A Helical Minibinder Against a TetR-Type Protein

The target was an HTH tetR-type domain-containing protein, or possibly one domain of it, with this sequence: MKVSREQMAENRHRILAEASRLFKDRGFDQVSVAEVMQAAGLTHGGFYGHFSSKSDLIAQTLEHALAGDSGVSRGFDAYLESYLSPRHRDRAATGCPTAALASDTRQQPAKSRTAMAAGLQAQIARITDSLSDQCSQDSRRAAIGSWSAMVGAMILARAVDDGALSDEILEQTRAWISKAQQP

The starting design was a minibinder of 67 residues: LLAGLSPVDRQDLRAILQNYQQKRAENRRSGDSPDQRRRDAERDFRQFLQMLRDFLALAAAKLARQQ

Predicted complex (target, then binder):
């Protein structure tokens, strides 16, 4: 049965959305292609009309999830506060793909690692622009340091069993980054 | 079968095999010419081998991480 180009595009978007959510929640290895297709409301055989393999799905999901505006355009301070928040910590499936998947991506083939690198470069550039009117090496260094600390804090805050420590990591890292950006 | 496959991996491998078996059954029942059926069978088998190759590459990488 032939599917229209519009239906194919819609189905592809549904698959990518469900894959992104499931991968961010459980990592790549704990999610089957069958689960993704079931969540998208599509037959398993329909997968091969869109993607050549699970590896291809992973790469395209990373490209999709890392694309677009991350919210930095509203200003770095507002972004930092929303990023290092209990709401973001507690909702990995709908949150930052970098914090959720960077570690899992190191074990993936080159296409997925290239997608992660492109997303990182774009995010670092956005944060660099948001930190000052100057596009200097100091602004880029601050962006790389701040983004690395934000991602690291989110990973750590999600990894610990102690709610008080988890909250402290988020709050103290946000405060530390805010102080480091002051002249 | 490969030792060390997780339940998730076994589910995906089974799906790859079932998809290929379904393609073979569809080809046997088609009203297409013998030449068209042969071309379709060759394409389907080549596609199956690619899916299997990609699957095994990920499985091998996963096993290497477990050492």
């Amino acid at each position: 049965m032939k599917v229209s180009r519009e239906q194919m595009a819609e189905n592809r978007h549904r698959i990518l959305a469900e894959a992104s959510r499931l991968f961010k929640d459980r990592g790549f290895d704990q999610v089957s292609v069958a689960e993704v297709m079931q969540a998208a409301g599509l037959t398993h055989g329909g997968f091969y009309g869109h993607f050549s393999s699970k590896s291809d799905l992973i790469a395209q999901t990373l490209e999709h999830a890392l694309a677009g505006d991350s919210g930095v355009s509203r200003g770095f301070d507002a972004y930092l506060e929303s990023y290092l928040s209990p709401r973001h910590r507690d909702r990995a499936a709908t949150g930052c793909p970098t914090a959720a998947l960077a570690s899992d991506t190191r074990q993936q083939p080159a296409k997925s690692r290239t997608a992660m690198a492109a997303g990182l470069q774009a995010q670092i550039a956005r944060i660099t622009d948001s930190l000052s009117d100057q596009c200097s090496q100091d602004s880029r260094r601050a962006a790389i340091g701040s983004w690395s600390a934000m991602v690291g804090a989110m990973i750590l805050a999600r990894a610990v069993d102690d709610g008080a420590l988890s909250d402290e990591i988020l709050e103290q890292t946000r405060a530390w980054i805010s102080k480091a950006q002051q002249p | 079968l490969l030792a060390g496959l997780s339940p998730v991996d076994r589910q995906d491998l089974r799906a790859i095999l079932q998809n290929y078996q379904q393609k073979r059954a569809e080809n046997r029942r088609s009203g297409d010419s013998p030449d068209q059926r042969r071309r379709d069978a060759e394409r389907d088998f080549r596609q199956f081998l690619q899916m299997l190759r990609d699957f095994l590459a990920l499985a091998a990488a996963k096993l290497a991480r477990q050492q």

All structures and binding effects described here were inferred by computation, and none was observed experimentally.

The binder met the target with two helices. On the first, Val8 rested against target Gln30, Val31 and Ser32, while Gln11 hydrogen-bonded to Ser32 and touched Ala34. Binder Asp12 lay against target Ser32 and Val33, hydrogen-bonding to the Val33 backbone. Binder Ala15 and Asn19 met target His44 and Tyr48, respectively. On the second helix, Met51 touched target Tyr48, Asp54 touched Ser53, and Leu58 lay against Lys54 and Ser55. Binder Lys62 and Arg65 both reached target Asp29, the arginine forming a salt bridge and also touching Gln107.

Each step made one binder substitution in the template, the best design so far, and was judged against it.

The first step, Leu58Pro, left predicted binding about the same. Leucine had leaned on target Lys54 and Ser55, whereas proline only grazed Ser55. Since even a residue that tends to disrupt helices was tolerated, the leucine contacts probably contributed little. The template was unchanged.

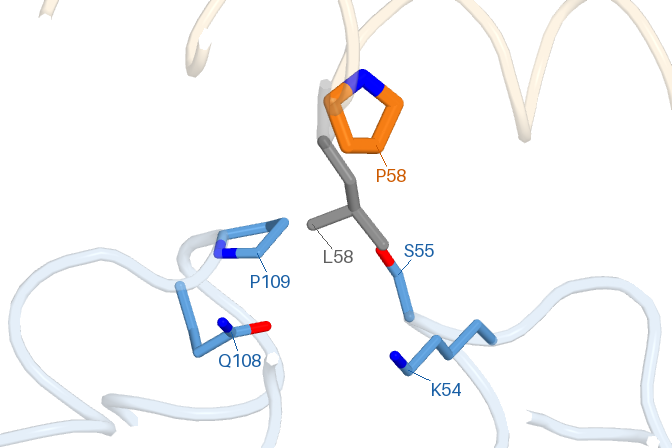
Leu58Pro near target Lys54 and Ser55, with the old side chain in gray, the new one in orange and target residues in blue. Throughout, dashed lines are the polar contacts of just the one model drawn; the discussion ignores those that don't recur across predictions.

Asp54Asn was predicted to diminish binding and was discarded. The binder's aspartate had touched target Ser53, but the variant could not be placed reliably. Asparagine keeps the size and removes the charge, so the charge may have mattered.

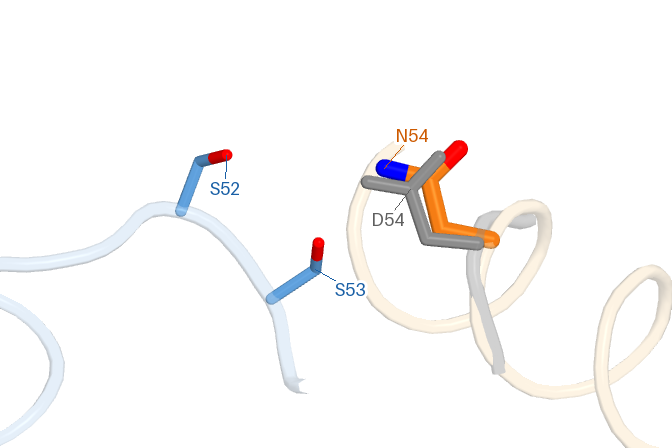
Asp54Asn, overlaid on the template's pose, beside target Ser52 and Ser53.

Asp12Tyr underperformed in silico. Aspartate had fitted against target Ser32 and Val33 and accepted a backbone hydrogen bond, while the tyrosine variant had no dependable binding mode. A large ring was probably a poor substitute for a compact acceptor so near the target's main chain, and aspartate stayed.

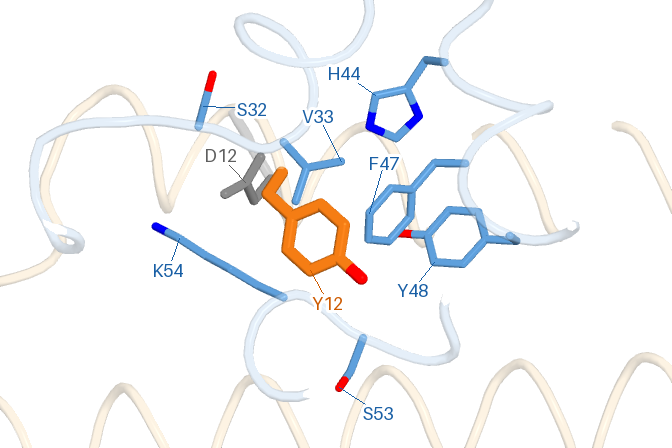
Asp12Tyr, overlaid on the template's pose, with target Ser32, Val33 and Lys54.

With Asn19Gln, predicted binding hardly moved. The longer amide touched target Tyr48 as asparagine had, and binder Leu58 lost contact with target Lys54. The extra reach found no new partner, and the substitution was not kept.

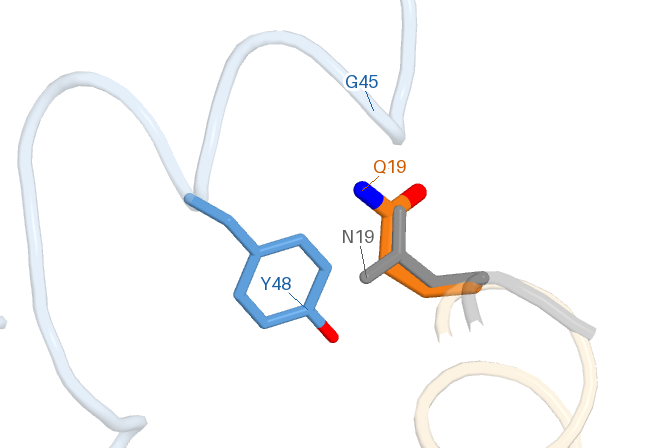
Asn19Gln near target Gly45 and Tyr48.

Asp12His was predicted to diminish binding. As with tyrosine, no trustworthy pose emerged to replace the aspartate's fit against target Ser32 and Val33. Histidine can accept hydrogen bonds, so this result suggested that shape or negative charge also counted. Aspartate again remained.

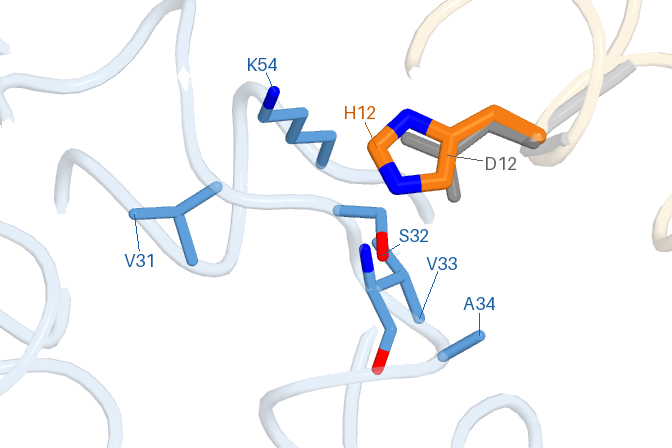
Asp12His, overlaid on the template's pose, with target Ser32, Val33 and Lys54.

Ala15Phe outperformed the template by a wide margin in silico. Alanine had reached only target His44, but the phenyl ring nestled among Val33, Ala34, His44, Phe47 and Tyr48. It appeared to fill a largely hydrophobic, aromatic-lined hollow that a methyl group had left vacant. Although binder Leu58 slipped away from target Lys54, this variant became the template.

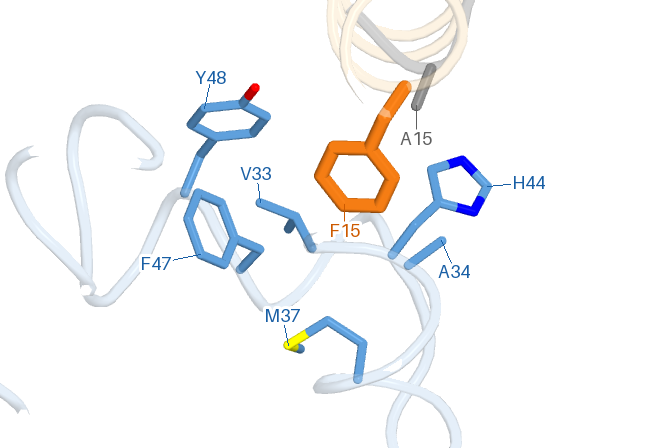
Ala15Phe among target Val33, Ala34, Met37, His44, Phe47 and Tyr48.

Asp44Ile made no appreciable difference in silico. Neither side chain at this second-helix position kept any contact with the target, which probably explained the tolerance of so large a chemical change. Binder Asp12 gained a contact with target Lys54, but the template stood.

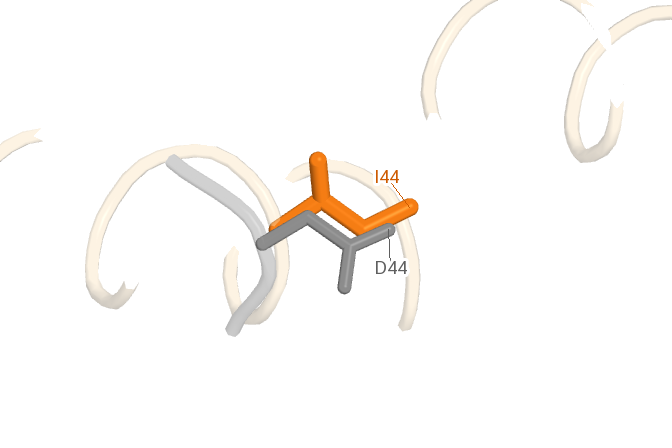
Asp44Ile, with no target residue near enough to be drawn.

Phe15Gln underperformed in silico. Glutamine still touched target Val33, His44 and Tyr48 and made hydrogen bonds to the backbone of Ala34 and His44, but it no longer reached Phe47. Polar groups must shed water to form such bonds, and these apparently did not repay the loss of a buried ring. Phenylalanine was retained.

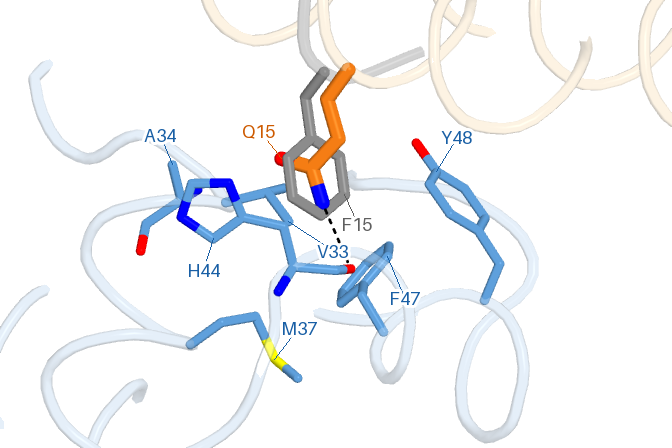
Phe15Gln among target Val33, Ala34, His44, Phe47 and Tyr48.

Val8Ser was predicted to diminish binding. Valine had covered the target loop from Gln30 to Ser32, whereas serine merely brushed Asp29 and Ser32. Binder Gln11 also lost its packing against target Ser32, and Phe15 its contact with Ala34. Gains elsewhere, including a hydrogen bond from binder Lys62 to the target's Asp29 backbone, did not compensate. Serine seemed too small to seat this end of the helix, and valine stayed.

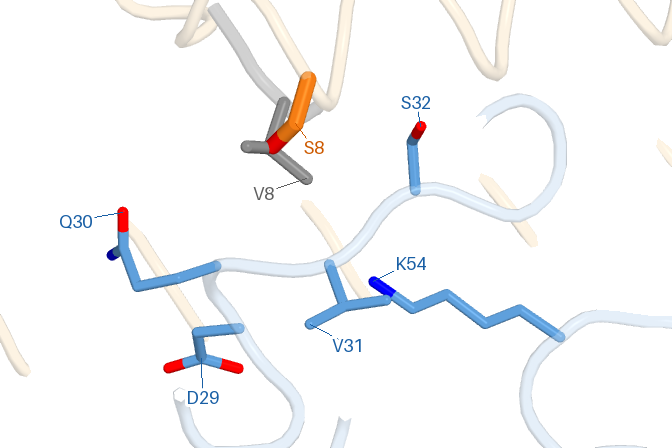
Val8Ser beside the target loop from Asp29 to Ser32.

Leu58Ile performed on a par with the template in silico. Leucine by now only skimmed target Ser55, Gln108 and Pro109, and isoleucine settled against Pro109. The salt bridge to target Asp29 passed from binder Arg65 to Lys62. These looked like even exchanges, and the substitution was set aside.

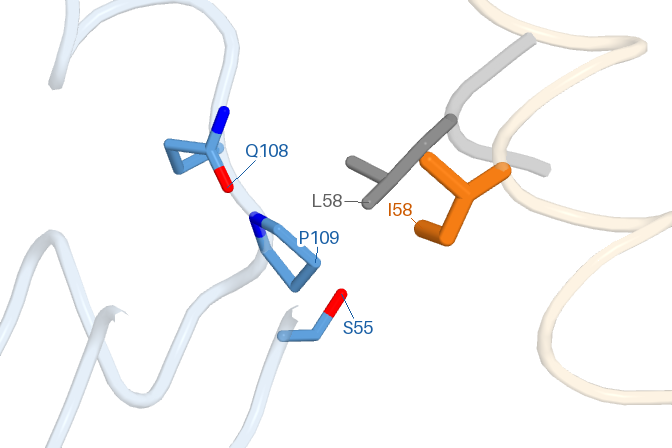
Leu58Ile near target Ser55, Gln108 and Pro109.

Val8Lys was predicted to diminish binding sharply and was dropped. Valine's snug fit on target Gln30, Val31 and Ser32 gave way to an uncertain placement of the binder. A long, flexible, charged side chain was presumably ill suited to a spot so close against the loop.

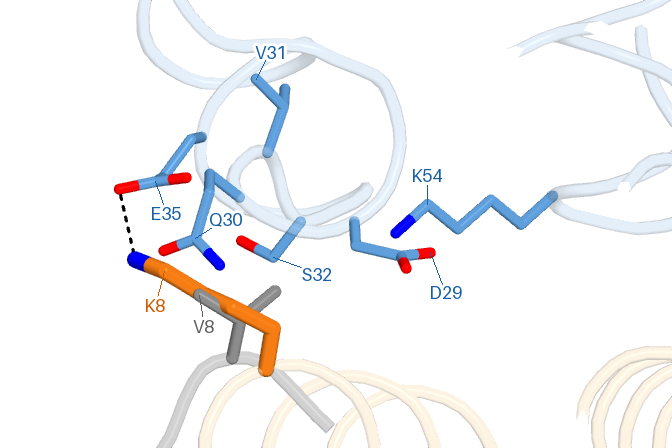
Val8Lys with target Asp29, Gln30, Val31, Ser32 and Glu35.

Asn19Arg left predicted binding essentially level. Arginine, like both amides before it, lay against target Tyr48. Binder Asp54 gained hydrogen bonds to target Ser55, and Leu58 regained contact with Lys54, without net benefit. Position 19 seemed to accept polar side chains of various lengths, and the template kept asparagine.

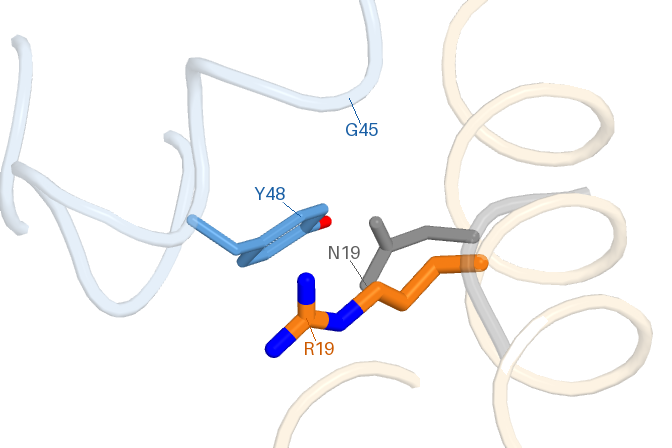
Asn19Arg near target Gly45 and Tyr48.

Met51Arg was predicted to boost binding and was carried forward. Both side chains rested on target Tyr48, so the contacts alone did not explain the gain. Arginine can interact favorably with an aromatic ring and tolerates water better than methionine, either of which might have helped.

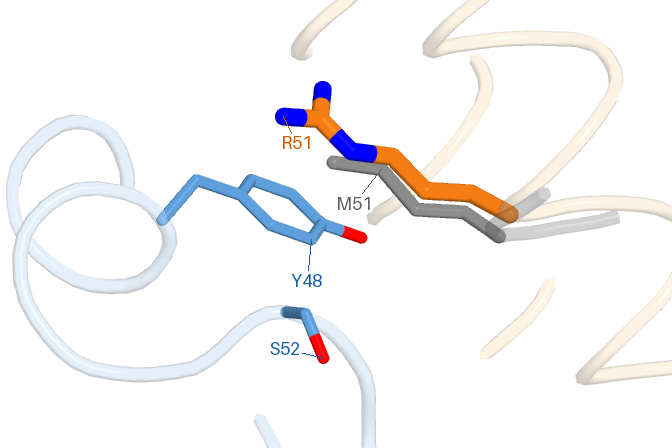
Met51Arg beside target Tyr48 and Ser52.

Arg14Ala had no clear effect on predicted binding and was not adopted. Although binder position 14 adjoined Phe15, neither arginine nor alanine engaged the target consistently, so shortening the side chain apparently cost the interface nothing.

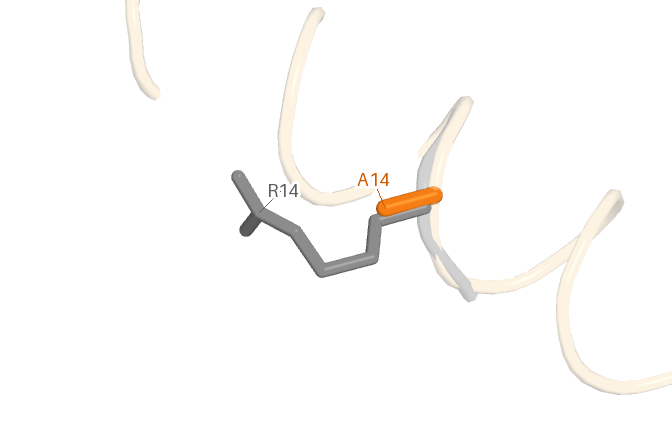
Arg14Ala, with no target residue within drawing range.

Leu58Ser outperformed the template in silico and replaced it. Leucine had touched target Pro109 in that template, whereas serine had no lasting contact, and binder Lys62 lost its packing against target Asp29. The contacts therefore offered no explanation. Since proline and isoleucine had been neutral in earlier templates, a small polar residue may simply have suited this margin better than a nonpolar one.

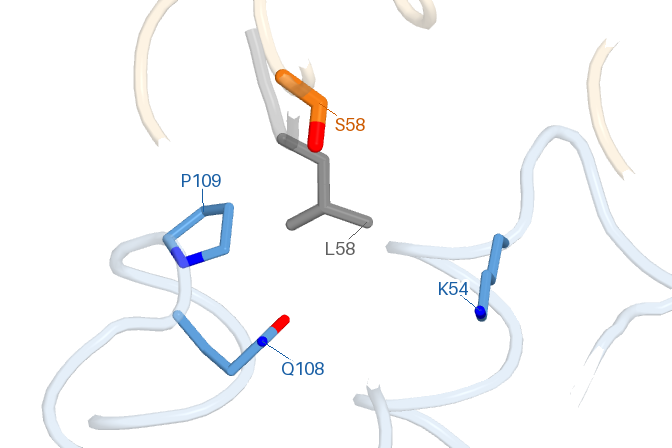
Leu58Ser near target Lys54, Gln108 and Pro109.

Under Gln11Glu, predicted binding held steady. Glutamate lost the hydrogen bond to target Ser32, but stayed against that residue and also touched Ala34. That bond thus seemed replaceable, though glutamine remained in the template.

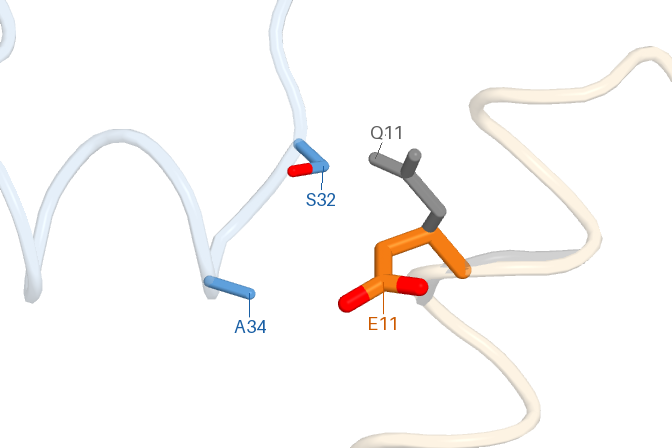
Gln11Glu beside target Ser32 and Ala34.

Val8Thr roughly matched the template in silico and was not carried forward. Threonine preserved valine's contacts with target Gln30, Val31 and Ser32, and also reached Asp29, hydrogen-bonding to its backbone. Threonine shares valine's branched shape, which serine and lysine lack, so shape appeared to matter more here than a purely nonpolar surface.

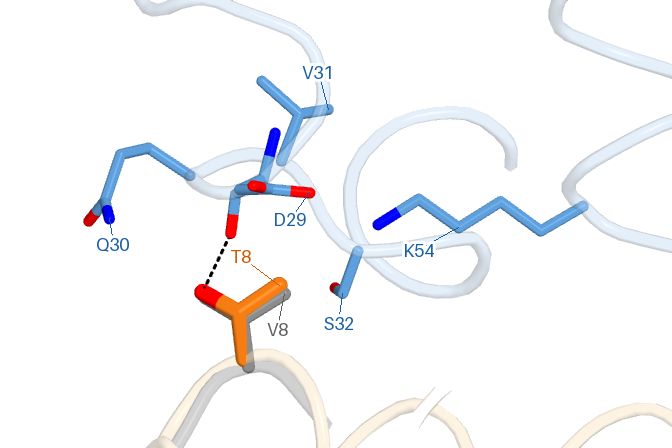
Val8Thr against target Asp29, Gln30, Val31 and Ser32.

Asp54Glu was neutral in silico, and aspartate stayed. In this template the binder's aspartate had no persistent target contact, and glutamate just brushed target Ser53. Tolerance of glutamate but not asparagine was consistent with a role for negative charge, although the two were tested in different templates.

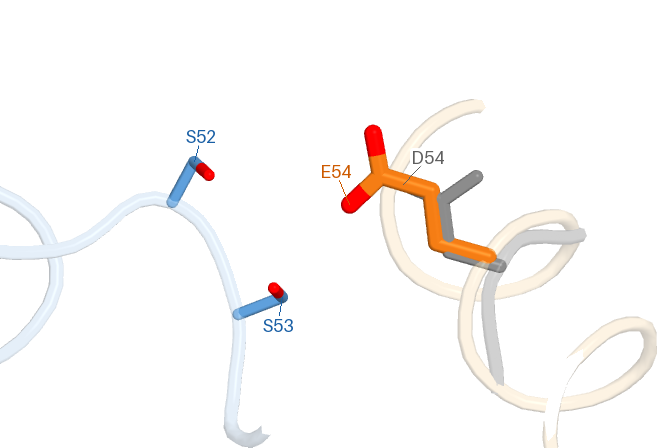
Asp54Glu beside target Ser52 and Ser53.

The best design combined Ala15Phe, Met51Arg and Leu58Ser, and it far outperformed the starting design in silico. Its sequence was: LLAGLSPVDRQDLRFILQNYQQKRAENRRSGDSPDQRRRDAERDFRQFLQRLRDFLASAAAKLARQQ

Its interface was modelled with confidence. Binder Phe15 lay among target Val33, Ala34, Met37, His44, Phe47 and Tyr48, with Gln18 touching His44 and both Asn19 and Arg51 resting on Tyr48. Binder Val8, Gln11 and Asp12 held the target stretch from Gln30 to Val33. Salt bridges joined binder Asp12 to target Lys54 and binder Lys62 to target Asp29, while binder Arg65 touched target Gln107.

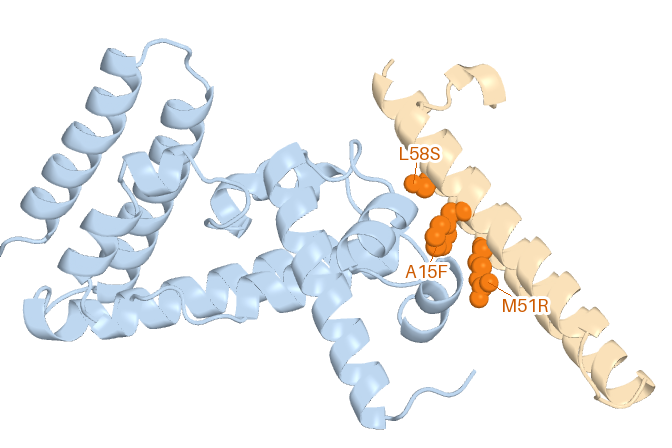
The final complex, with the target in pale blue, the binder in pale orange and the side chains that differ from the start as orange spheres.

Against this target, the predictions favored an interface carried by binder positions 8, 12 and 15. Position 15 did best with a large hydrophobic ring in the hollow bounded by target Val33, Phe47 and Tyr48, where alanine and glutamine fell short. Position 8 called for a compact, branched side chain, valine or threonine, against the target loop, and serine and especially lysine were disfavored. Position 12 favored aspartate, within reach of the target's Val33 backbone and Lys54, over tyrosine or histidine. On the second helix, the predictions preferred arginine at 51, serine at 58 and, more tentatively, an acidic residue at 54. Positions 11, 14, 19 and 44 tolerated the substitutions tried, and added hydrogen bonds alone were no reliable route to better predicted binding.